# Fitting a nanobody to peptidyl-prolyl cis-trans isomerase C

A largely hydrophobic hollow bordered by polar and charged loops poses a chemical problem: a binder has to cover the nonpolar surface without stranding polar groups that were comfortable in water. That was the problem at this site on peptidyl-prolyl cis-trans isomerase C, and the binder was a 116-residue nanobody.

Target sequence: MFKTAAAVHILVKHKEQAEDIIKQLNNGANFGALAKRYSSCPSAKKGGDLGEFKRGQMVPQFDKVAFSGELLVPHLVKTKFGWHVVKVLYRT

Starting nanobody: EVQLVESGGGLVQPGRSLTLSCAASGFTFSDFEMGWYRQAPGKQRELVAAILEDDPDYADSVKGRFTISRDNAKNSIYLQMNSLRPEDTALYYCAAIDPSTMRYYWGQGTQVTVSS

Here is the predicted structure of the unmutated complex.
Amino acid sequence: MFKTAAAVHILVKHKEQAEDIIKQLNNGANFGALAKRYSSCPSAKKGGDLGEFKRGQMVPQFDKVAFSGELLVPHLVKTKFGWHVVKVLYRT
Amino acid sequence: EVQLVESGGGLVQPGRSLTLSCAASGFTFSDFEMGWYRQAPGKQRELVAAILEDDPDYADSVKGRFTISRDNAKNSIYLQMNSLRPEDTALYYCAAIDPSTMRYYWGQGTQVTVSS
Repeated sequence: MFKTAAAVHILVKHKEQAEDIIKQLNNGANFGALAKRYSSCPSAKKGGDLGEFKRGQMVPQFDKVAFSGELLVPHLVKTKFGWHVVKVLYRT
Repeated sequence: EVQLVESGGGLVQPGRSLTLSCAASGFTFSDFEMGWYRQAPGKQRELVAAILEDDPDYADSVKGRFTISRDNAKNSIYLQMNSLRPEDTALYYCAAIDPSTMRYYWGQGTQVTVSS
């Protein structure tokens, strides 16, 4: 059972924005650059970096992706803050 | 340093009302999603109500009975609990979600017991 994950994310207001960012990522765009340009989260200044976190520290939708989702691919996650494009970097 | 201090819990009879308060400090209060969670003995912690800005959201089990409100000037949230039932008995936690890290912060909890 993995206890720790690391992830990056981009937070936008509308689903369509998040889907467009995923298309750009799938076409080879740099995640950090897109985060700096589009993300409304303060982590945008750090390229969307959320650092390491433990299982259960994030809201359930985020936690599920972080510990069950495919690594290194973009995932779409909805929270009350908006729509997140989340990429899980590693688990330990 | 994020601090969340709940108050207003107690023992009440079914059908009565209770108001919980949470005073927050150590962060830019207006930026955080705030919420109330509860945990009954032997159960997992569950969402009761959450609010971001003026947009509240409720668990189905409490809709129409509970109201969350937010006062940014007082760095506080409240939970008005009407028509209380024995199944509402739990330790109620104030929670804050930091938008920069997507992490929860938790208070110590205030006990609500609904019993005859």

All structures and binding effects below came from computational prediction, not from measurements at the bench. Numbering is sequential along each chain rather than by an antibody scheme. Each round made substitutions in the best nanobody so far, which I call the template.

## CDR3 and the target's hollow

Round 1 made p.Tyr104Arg in CDR3. The starting nanobody had no reliable placement on the target, so no contacts could be assigned to its Tyr104. Predicted engagement of the target intensified greatly, and the variant became the template. Arg104 formed a backbone-to-backbone hydrogen bond with target Gln57 and lay against target Pro60. Tyrosine has the same backbone groups, so perhaps the more flexible side chain let the two chains approach each other.

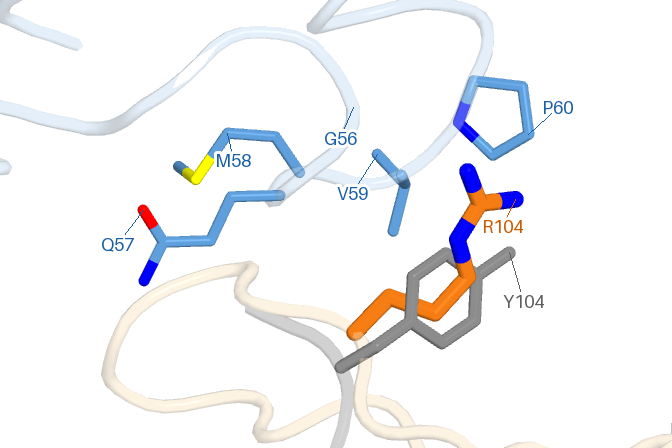
The p.Tyr104Arg substitution beside target Gly56 through Pro60, with the old side chain gray, the new one orange and target residues blue. Only one of the repeated predictions is pictured each time, with dashes for its possible hydrogen bonds; only those that persist from model to model count as bonds in the text.

Round 2 combined p.Met102Tyr and p.Arg104Ile. Met102 had sat among target His9, Phe62, Phe81 and His84, its backbone bonded to that of target Val59, while Arg104 had met target Gln57 and Pro60. The variant roughly kept its predicted affinity, and the template stayed.

Both backbone bonds survived. Tyr102 added packing against target Cys41, Leu50 and Val59, and Ile104 exchanged target Pro60 for Met58 and Val59. Between them, binder Arg103 gained a hydrogen bond to target Gln57 but lost its packing there and its bond to the target Leu50 backbone. These gains and losses may have cancelled.

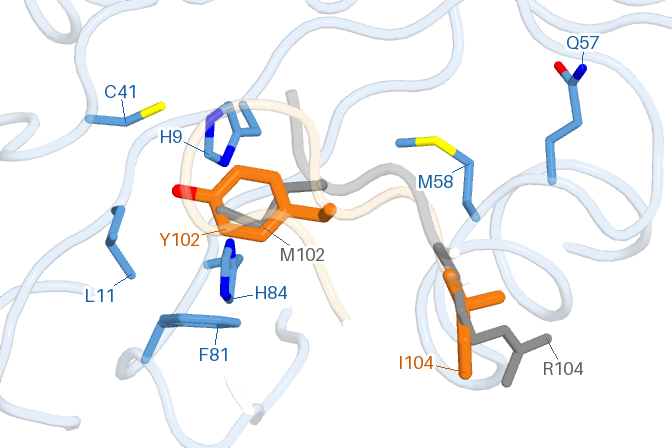
The p.Met102Tyr and p.Arg104Ile substitutions among target His9, Cys41, Gln57, Met58, Phe81 and His84.

Round 3 tried p.Ser100Asp, where the serine had rested on target Pro42. With aspartate installed, the nanobody was modelled as an equivalent binder, so the template was unchanged. Asp100 kept the proline contact, and binder Arg104 gained a hydrogen bond to the target Gly56 backbone. An extra hydrogen bond can be worth little when it merely replaces one to water.

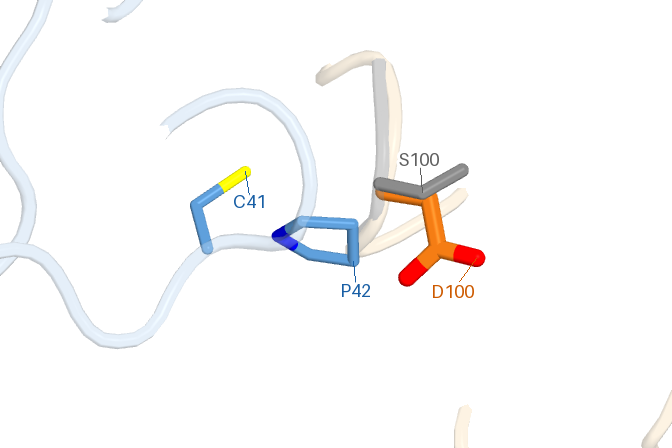
The p.Ser100Asp substitution beside target Cys41 and Pro42.

## Around target Lys80 and Phe81

Round 4 paired p.Ile51Pro in CDR2 with p.Ile97Val in CDR3. Ile51 had only grazed target Lys80, whereas Ile97 had pressed against target Val59 and Phe81. The variant was predicted to bind far less tightly than the template and was dropped. No dependable complex emerged. Proline removes a backbone hydrogen-bond donor and may have distorted the strand leading into CDR2, although this round alone could not separate the substitutions.

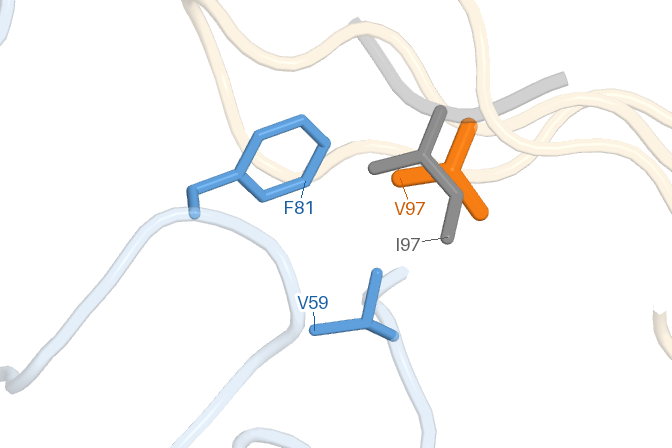
The p.Ile97Val substitution with target Val59 and Phe81.

Round 5 made p.Leu52Tyr at a CDR2 leucine that had leaned on target Lys80 and Phe81. The variant was expected to lose affinity and was not kept. Tyr52 touched the same residues, so the contacts did not explain the loss. Possibly a rigid ring fitted less comfortably than leucine against the lysine's hydrocarbon stem and the phenyl group.

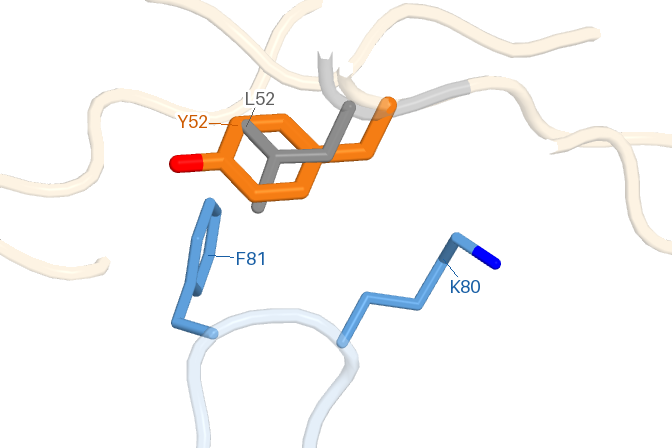
The p.Leu52Tyr substitution against target Lys80 and Phe81.

Round 6 joined p.Asp31Arg in CDR1 to p.Pro99Leu in CDR3. Asp31 had brushed target Phe81, and Pro99 had packed against it. Computed engagement waned sharply, and neither substitution was retained. The variant could not be placed with confidence. Losing proline may have loosened CDR3, but the charge reversal at position 31 could also have mattered.

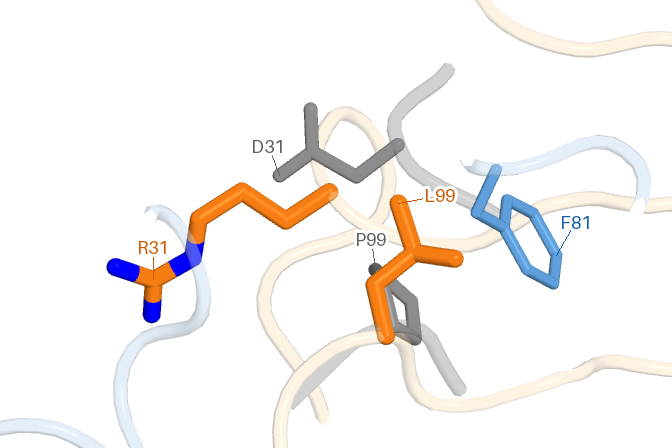
The p.Pro99Leu and p.Asp31Arg substitutions near target Phe81.

## Target Pro42 and the Gln57 loop

Round 7 brought together p.Ser100Asp and p.Arg104Ile. Ser100 had touched target Pro42, and Arg104 had rested on target Pro60 while bonding to the target Gln57 backbone. With both installed, the nanobody was predicted to be a superior binder, and it became the template.

Asp100 stayed on target Pro42. Ile104 preserved the backbone bond and settled against target Met58 and Val59, natural partners for a branched hydrocarbon, while binder Arg103 stopped packing against target Gln57. Comparison with round 3 suggested that isoleucine helped when Asp100 was present. It had brought no net gain alongside Tyr102, however, so its value may have depended on its neighbours.

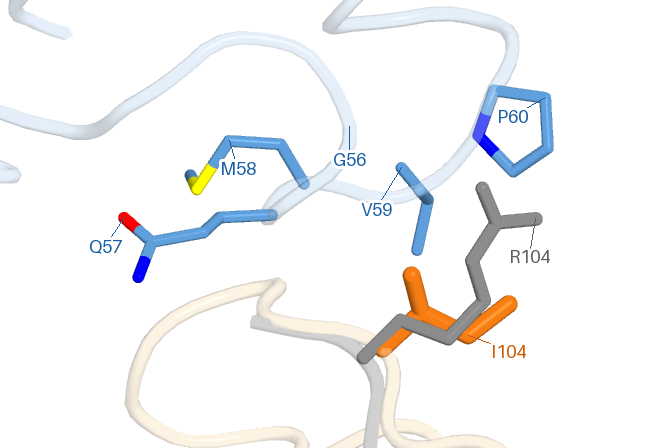
The p.Arg104Ile substitution along target Gly56 through Pro60.

## Where the CDRs converge

Round 8 introduced p.Glu33Asp in CDR1 with p.Leu52Trp and p.Pro56Glu in CDR2. Glu33 and Leu52 had both lain against target Lys80 and Phe81, and Pro56 had skimmed the lysine. This variant bound far less tightly than the template in the prediction and was discarded. It gave no trustworthy arrangement to inspect. A shorter acid might have fallen short of its partners, or tryptophan might have crowded them, but no single cause was isolated.

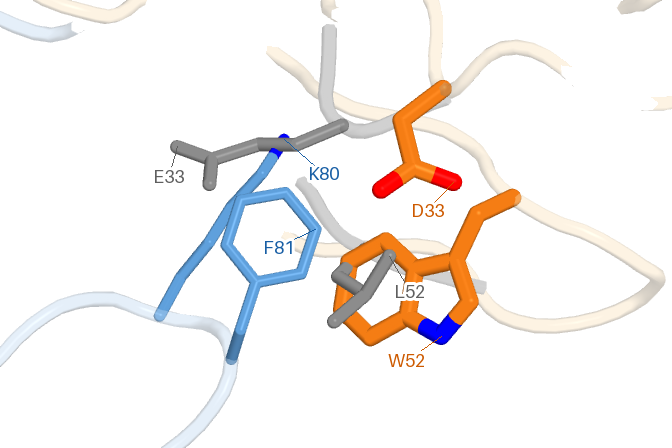
The p.Glu33Asp and p.Leu52Trp substitutions beside target Lys80 and Phe81.

Round 9 made p.Glu33Arg and p.Ile104Leu. Glu33 had contacted target Lys80 and Phe81, while Ile104 had met target Gln57, Met58 and Val59. The variant was expected to lose much of its affinity, and the template stood. Its position on the target was uncertain. Arginine near the target lysine could have been repulsive, and leucine's different branching could have disturbed the fit at position 104.

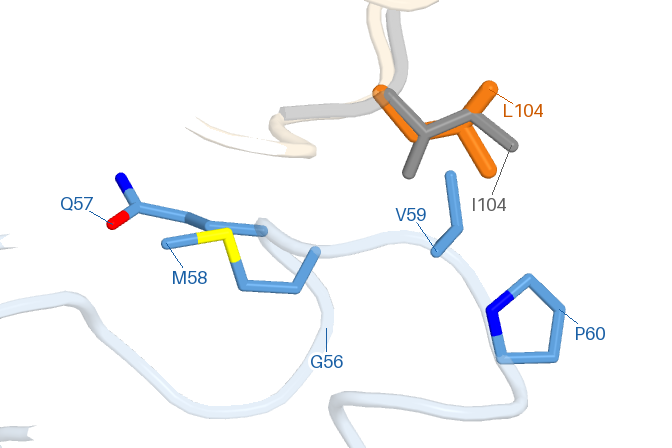
The p.Ile104Leu substitution along target Gly56 through Pro60.

Round 10 tested p.Ile97Val alone, at the isoleucine adjoining target Val59 and Phe81. Modelled engagement persisted essentially unchanged, and the template kept isoleucine. Valine reached both partners despite being one carbon smaller. That pointed toward p.Ile51Pro as the trouble in round 4, though the template had changed in between.

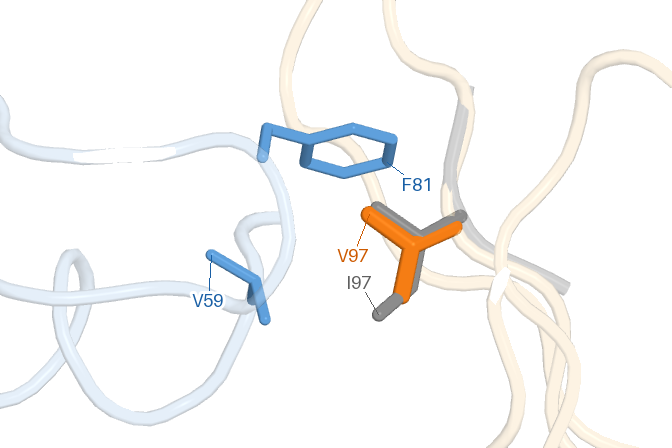
The p.Ile97Val substitution next to target Val59 and Phe81.

Round 11 combined p.Pro56Leu, p.Met102Thr and p.Arg103Ser. Pro56 had lightly touched target Lys80. Met102 had bonded to the target Val59 backbone and nestled against target Phe62, Phe81 and His84. In this template, Arg103 had bonded to the target Glu52 backbone and lain along target Met58. The variant suffered a large loss of predicted affinity and was rejected. No convincing binding geometry remained. Shortening adjacent CDR3 side chains plausibly left the hollow underfilled and its edge out of reach, although the CDR2 change may have contributed.

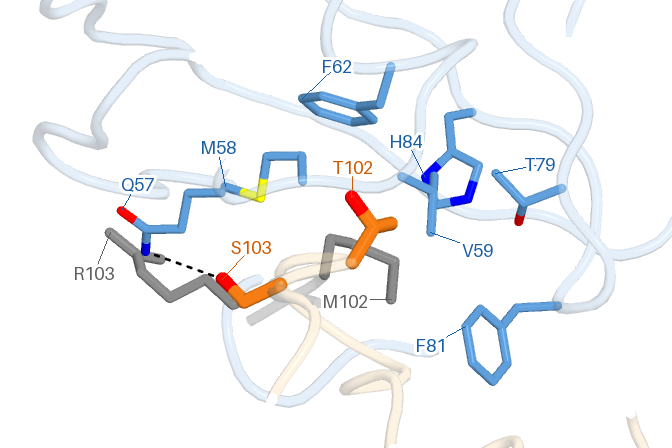
The p.Met102Thr and p.Arg103Ser substitutions among target Gln57, Met58, Val59, Phe62, Phe81 and His84.

Round 12 made p.Asp57Leu, p.Pro99Trp and p.Arg103Val. Binder Asp57 had formed a salt bridge with target Lys80, Pro99 had touched target Phe81, and Arg103 had reached target Glu52 and Met58. With these installed, the nanobody was computed to be a far inferior binder and was set aside. Its placement was unresolved. Leucine and valine side chains cannot supply the old polar interactions, and tryptophan is much bulkier than proline, so any of the changes could have hurt.

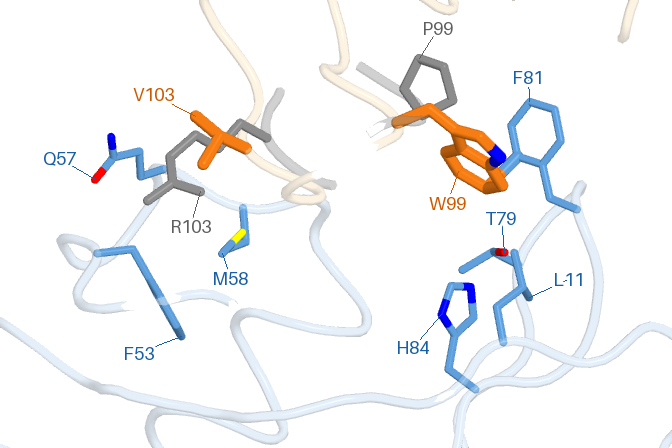
The p.Arg103Val and p.Pro99Trp substitutions with target Phe53, Gln57, Met58, Phe81 and His84.

## The rim of the interface

Round 13 tried p.Asp100Met, where aspartate had rested on target Pro42. The variant was predicted to bind less tightly than the template and was not adopted. Methionine still touched the proline, leaving no lost contact to blame. Since serine and aspartate had both been tolerated, this spot in the loop may have preferred a short polar residue.

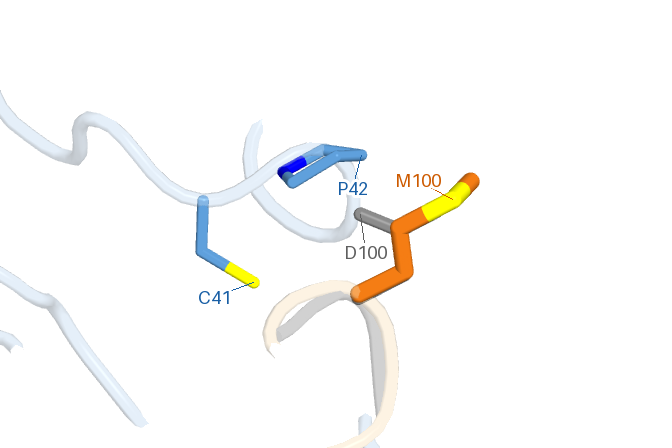
The p.Asp100Met substitution beside target Cys41 and Pro42.

Round 14 paired p.Asp31Leu with p.Pro56Ala. Asp31 had no persistent target contact in this template, and Pro56 had only a glancing one with target Lys80. The variant was expected to keep about the same affinity, so the template remained. Leu31 just reached target Phe81, and Ala56 still grazed the lysine. Both positions seemed too peripheral for these changes to count.

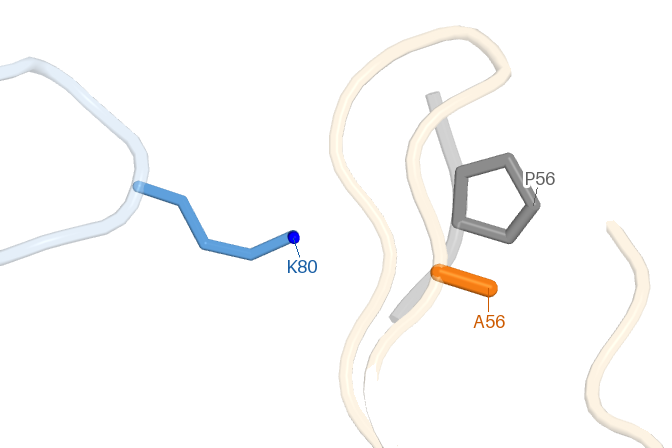
The p.Pro56Ala substitution near target Lys80.

## The hollow and its flanks

Round 15 combined p.Ile97Val, p.Asp100Asn and p.Met102Tyr. Ile97 had adjoined target Val59 and Phe81, and Asp100 had touched target Pro42. Met102 had sat against target Phe62, Phe81 and His84 while bonding to the target Val59 backbone. Predicted engagement intensified, and all three substitutions entered the template.

Val97 and Asn100 kept their predecessors' partners. Tyr102 retained the methionine's contacts and added target His9, Cys41 and Leu50, while binder Arg103 lost its packing against target Met58. Fuller occupation of the hollow by an aromatic ring was a plausible explanation. Still, tyrosine had given no net gain in round 2, and removing the charge at position 100 or trimming position 97 may have helped in this combination.

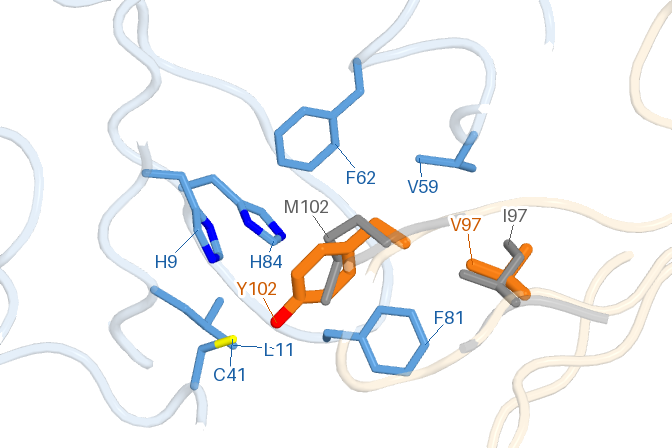
The p.Met102Tyr and p.Ile97Val substitutions among target His9, Cys41, Val59, Phe62, Phe81 and His84.

Round 16 made p.Asp31Pro, p.Leu52Tyr and p.Ile104Ala. Asp31 had lacked a regular partner, Leu52 had leaned on target Lys80 and Phe81, and Ile104 had covered target Met58 and Val59. The variant lost a great deal of modelled affinity and was dropped.

Pro31 made no lasting contact, and Tyr52 kept the leucine's partners. Ala104 held the backbone bond to target Gln57 but lost the side-chain packing. Binder Asp57 lost its salt bridge to target Lys80, and binder Arg103 lost its hydrogen bond to target Gln57. New packing of Arg103 against target Gln57 and Met58, and of binder Trp106 against target Pro60, evidently did not compensate. The small alanine and the previously unfavorable Tyr52 were both reasonable suspects.

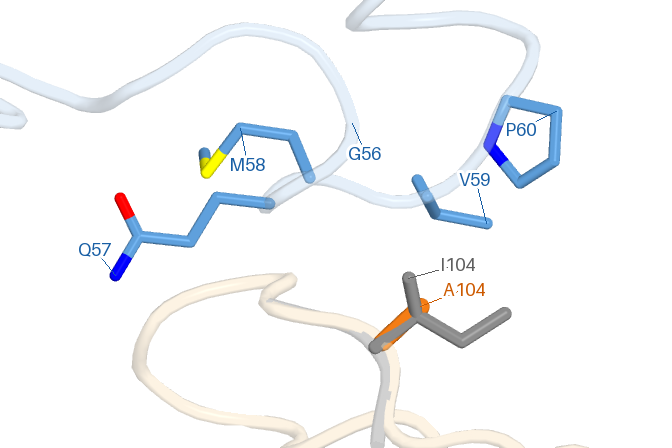
The p.Ile104Ala substitution along target Gly56 through Pro60.

## CDR2 and neighbouring CDR3 contacts

Round 17 introduced p.Leu52Trp, p.Val97Asn and p.Pro99Leu. All the old residues had touched target Phe81, with Leu52 also meeting target Lys80 and Val97 meeting target Val59. So substituted, the nanobody was predicted to be a much poorer binder and was not retained. It found no well-defined seat on the target. Added bulk, a polar amide and a less constrained loop may together have spoiled the nonpolar cradle around the phenyl ring.

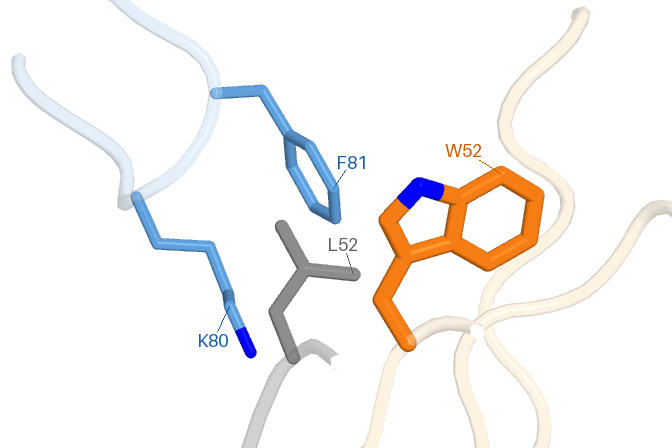
The p.Leu52Trp substitution beside target Lys80 and Phe81.

Round 18 made p.Glu53Asp at a CDR2 residue without a consistent target contact. The variant was computed to bind about as tightly as the template, which stayed. Asp53 also had no steady partner, so shortening the side chain while keeping its charge probably changed little at the interface.

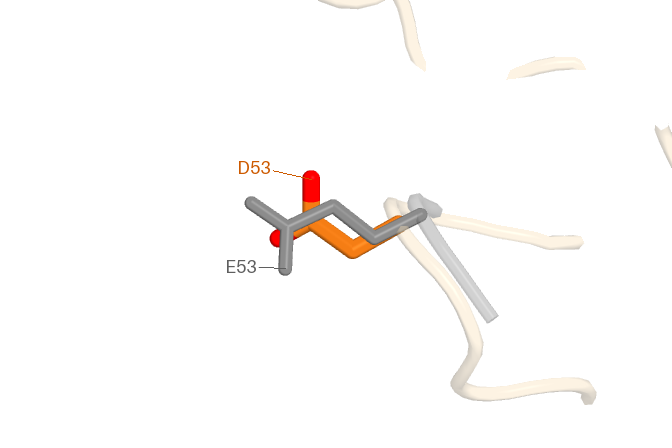
The p.Glu53Asp substitution, with no target residue close enough to draw.

Round 19 combined p.Leu52Tyr, p.Asp55Gly and p.Tyr102Arg. Leu52 had contacted target Lys80 and Phe81, and Asp55 had held that lysine through a salt bridge and a backbone hydrogen bond. Tyr102 had occupied the hollow and bonded to the target Val59 backbone. The variant was expected to lose affinity heavily and was rejected. No credible complex was obtained. Likely liabilities included a charge in a largely nonpolar hollow, the removal of an acid beside the lysine, and Tyr52, but their shares could not be separated.

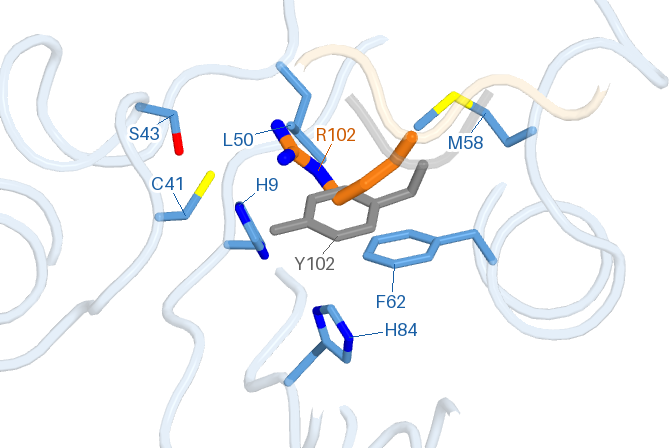
The p.Tyr102Arg substitution, overlaid on the template's pose, among target His9, Cys41, Leu50, Met58, Phe62 and His84.

## The interface as a whole

The best design overall came from round 15 and was predicted to bind far better than the start, with a confidently modelled interface. It differed from the starting nanobody by p.Ile97Val, p.Ser100Asn, p.Met102Tyr and p.Tyr104Ile.

Final nanobody: EVQLVESGGGLVQPGRSLTLSCAASGFTFSDFEMGWYRQAPGKQRELVAAILEDDPDYADSVKGRFTISRDNAKNSIYLQMNSLRPEDTALYYCAAVDPNTYRIYWGQGTQVTVSS

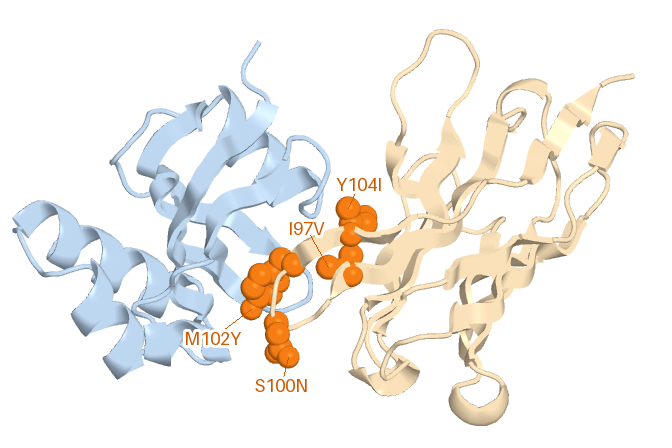
The whole final complex, with the target pale blue, the binder pale orange and side chains that differ from the start as orange spheres.

The predictions favored a CDR3 whose backbone at positions 102 and 104 paired with target Val59 and Gln57. Binder position 102 suited a large, uncharged side chain, with tyrosine in the best combination, and position 104 suited isoleucine against target Met58 and Val59. Between them, Arg103 supplied hydrogen bonds to target Gln57 and the target Glu52 backbone. Binder position 100 did best with a short polar residue beside target Pro42.

Around target Phe81, the favored arrangement used binder Glu33, Leu52, Pro99 and either valine or isoleucine at 97. Binder Asp55 and Asp57 complemented the charge of target Lys80, and the nanobody's framework Tyr37 rested on target Pro60.

The predictions argued against tyrosine at binder position 52 and methionine at 100. Less directly, because these came in combinations, they disfavored proline at 51, tryptophan at 52, replacing Pro99, removing the acids near target Lys80, putting asparagine at 97 or arginine at 102, and cutting positions 102 to 104 down to small side chains.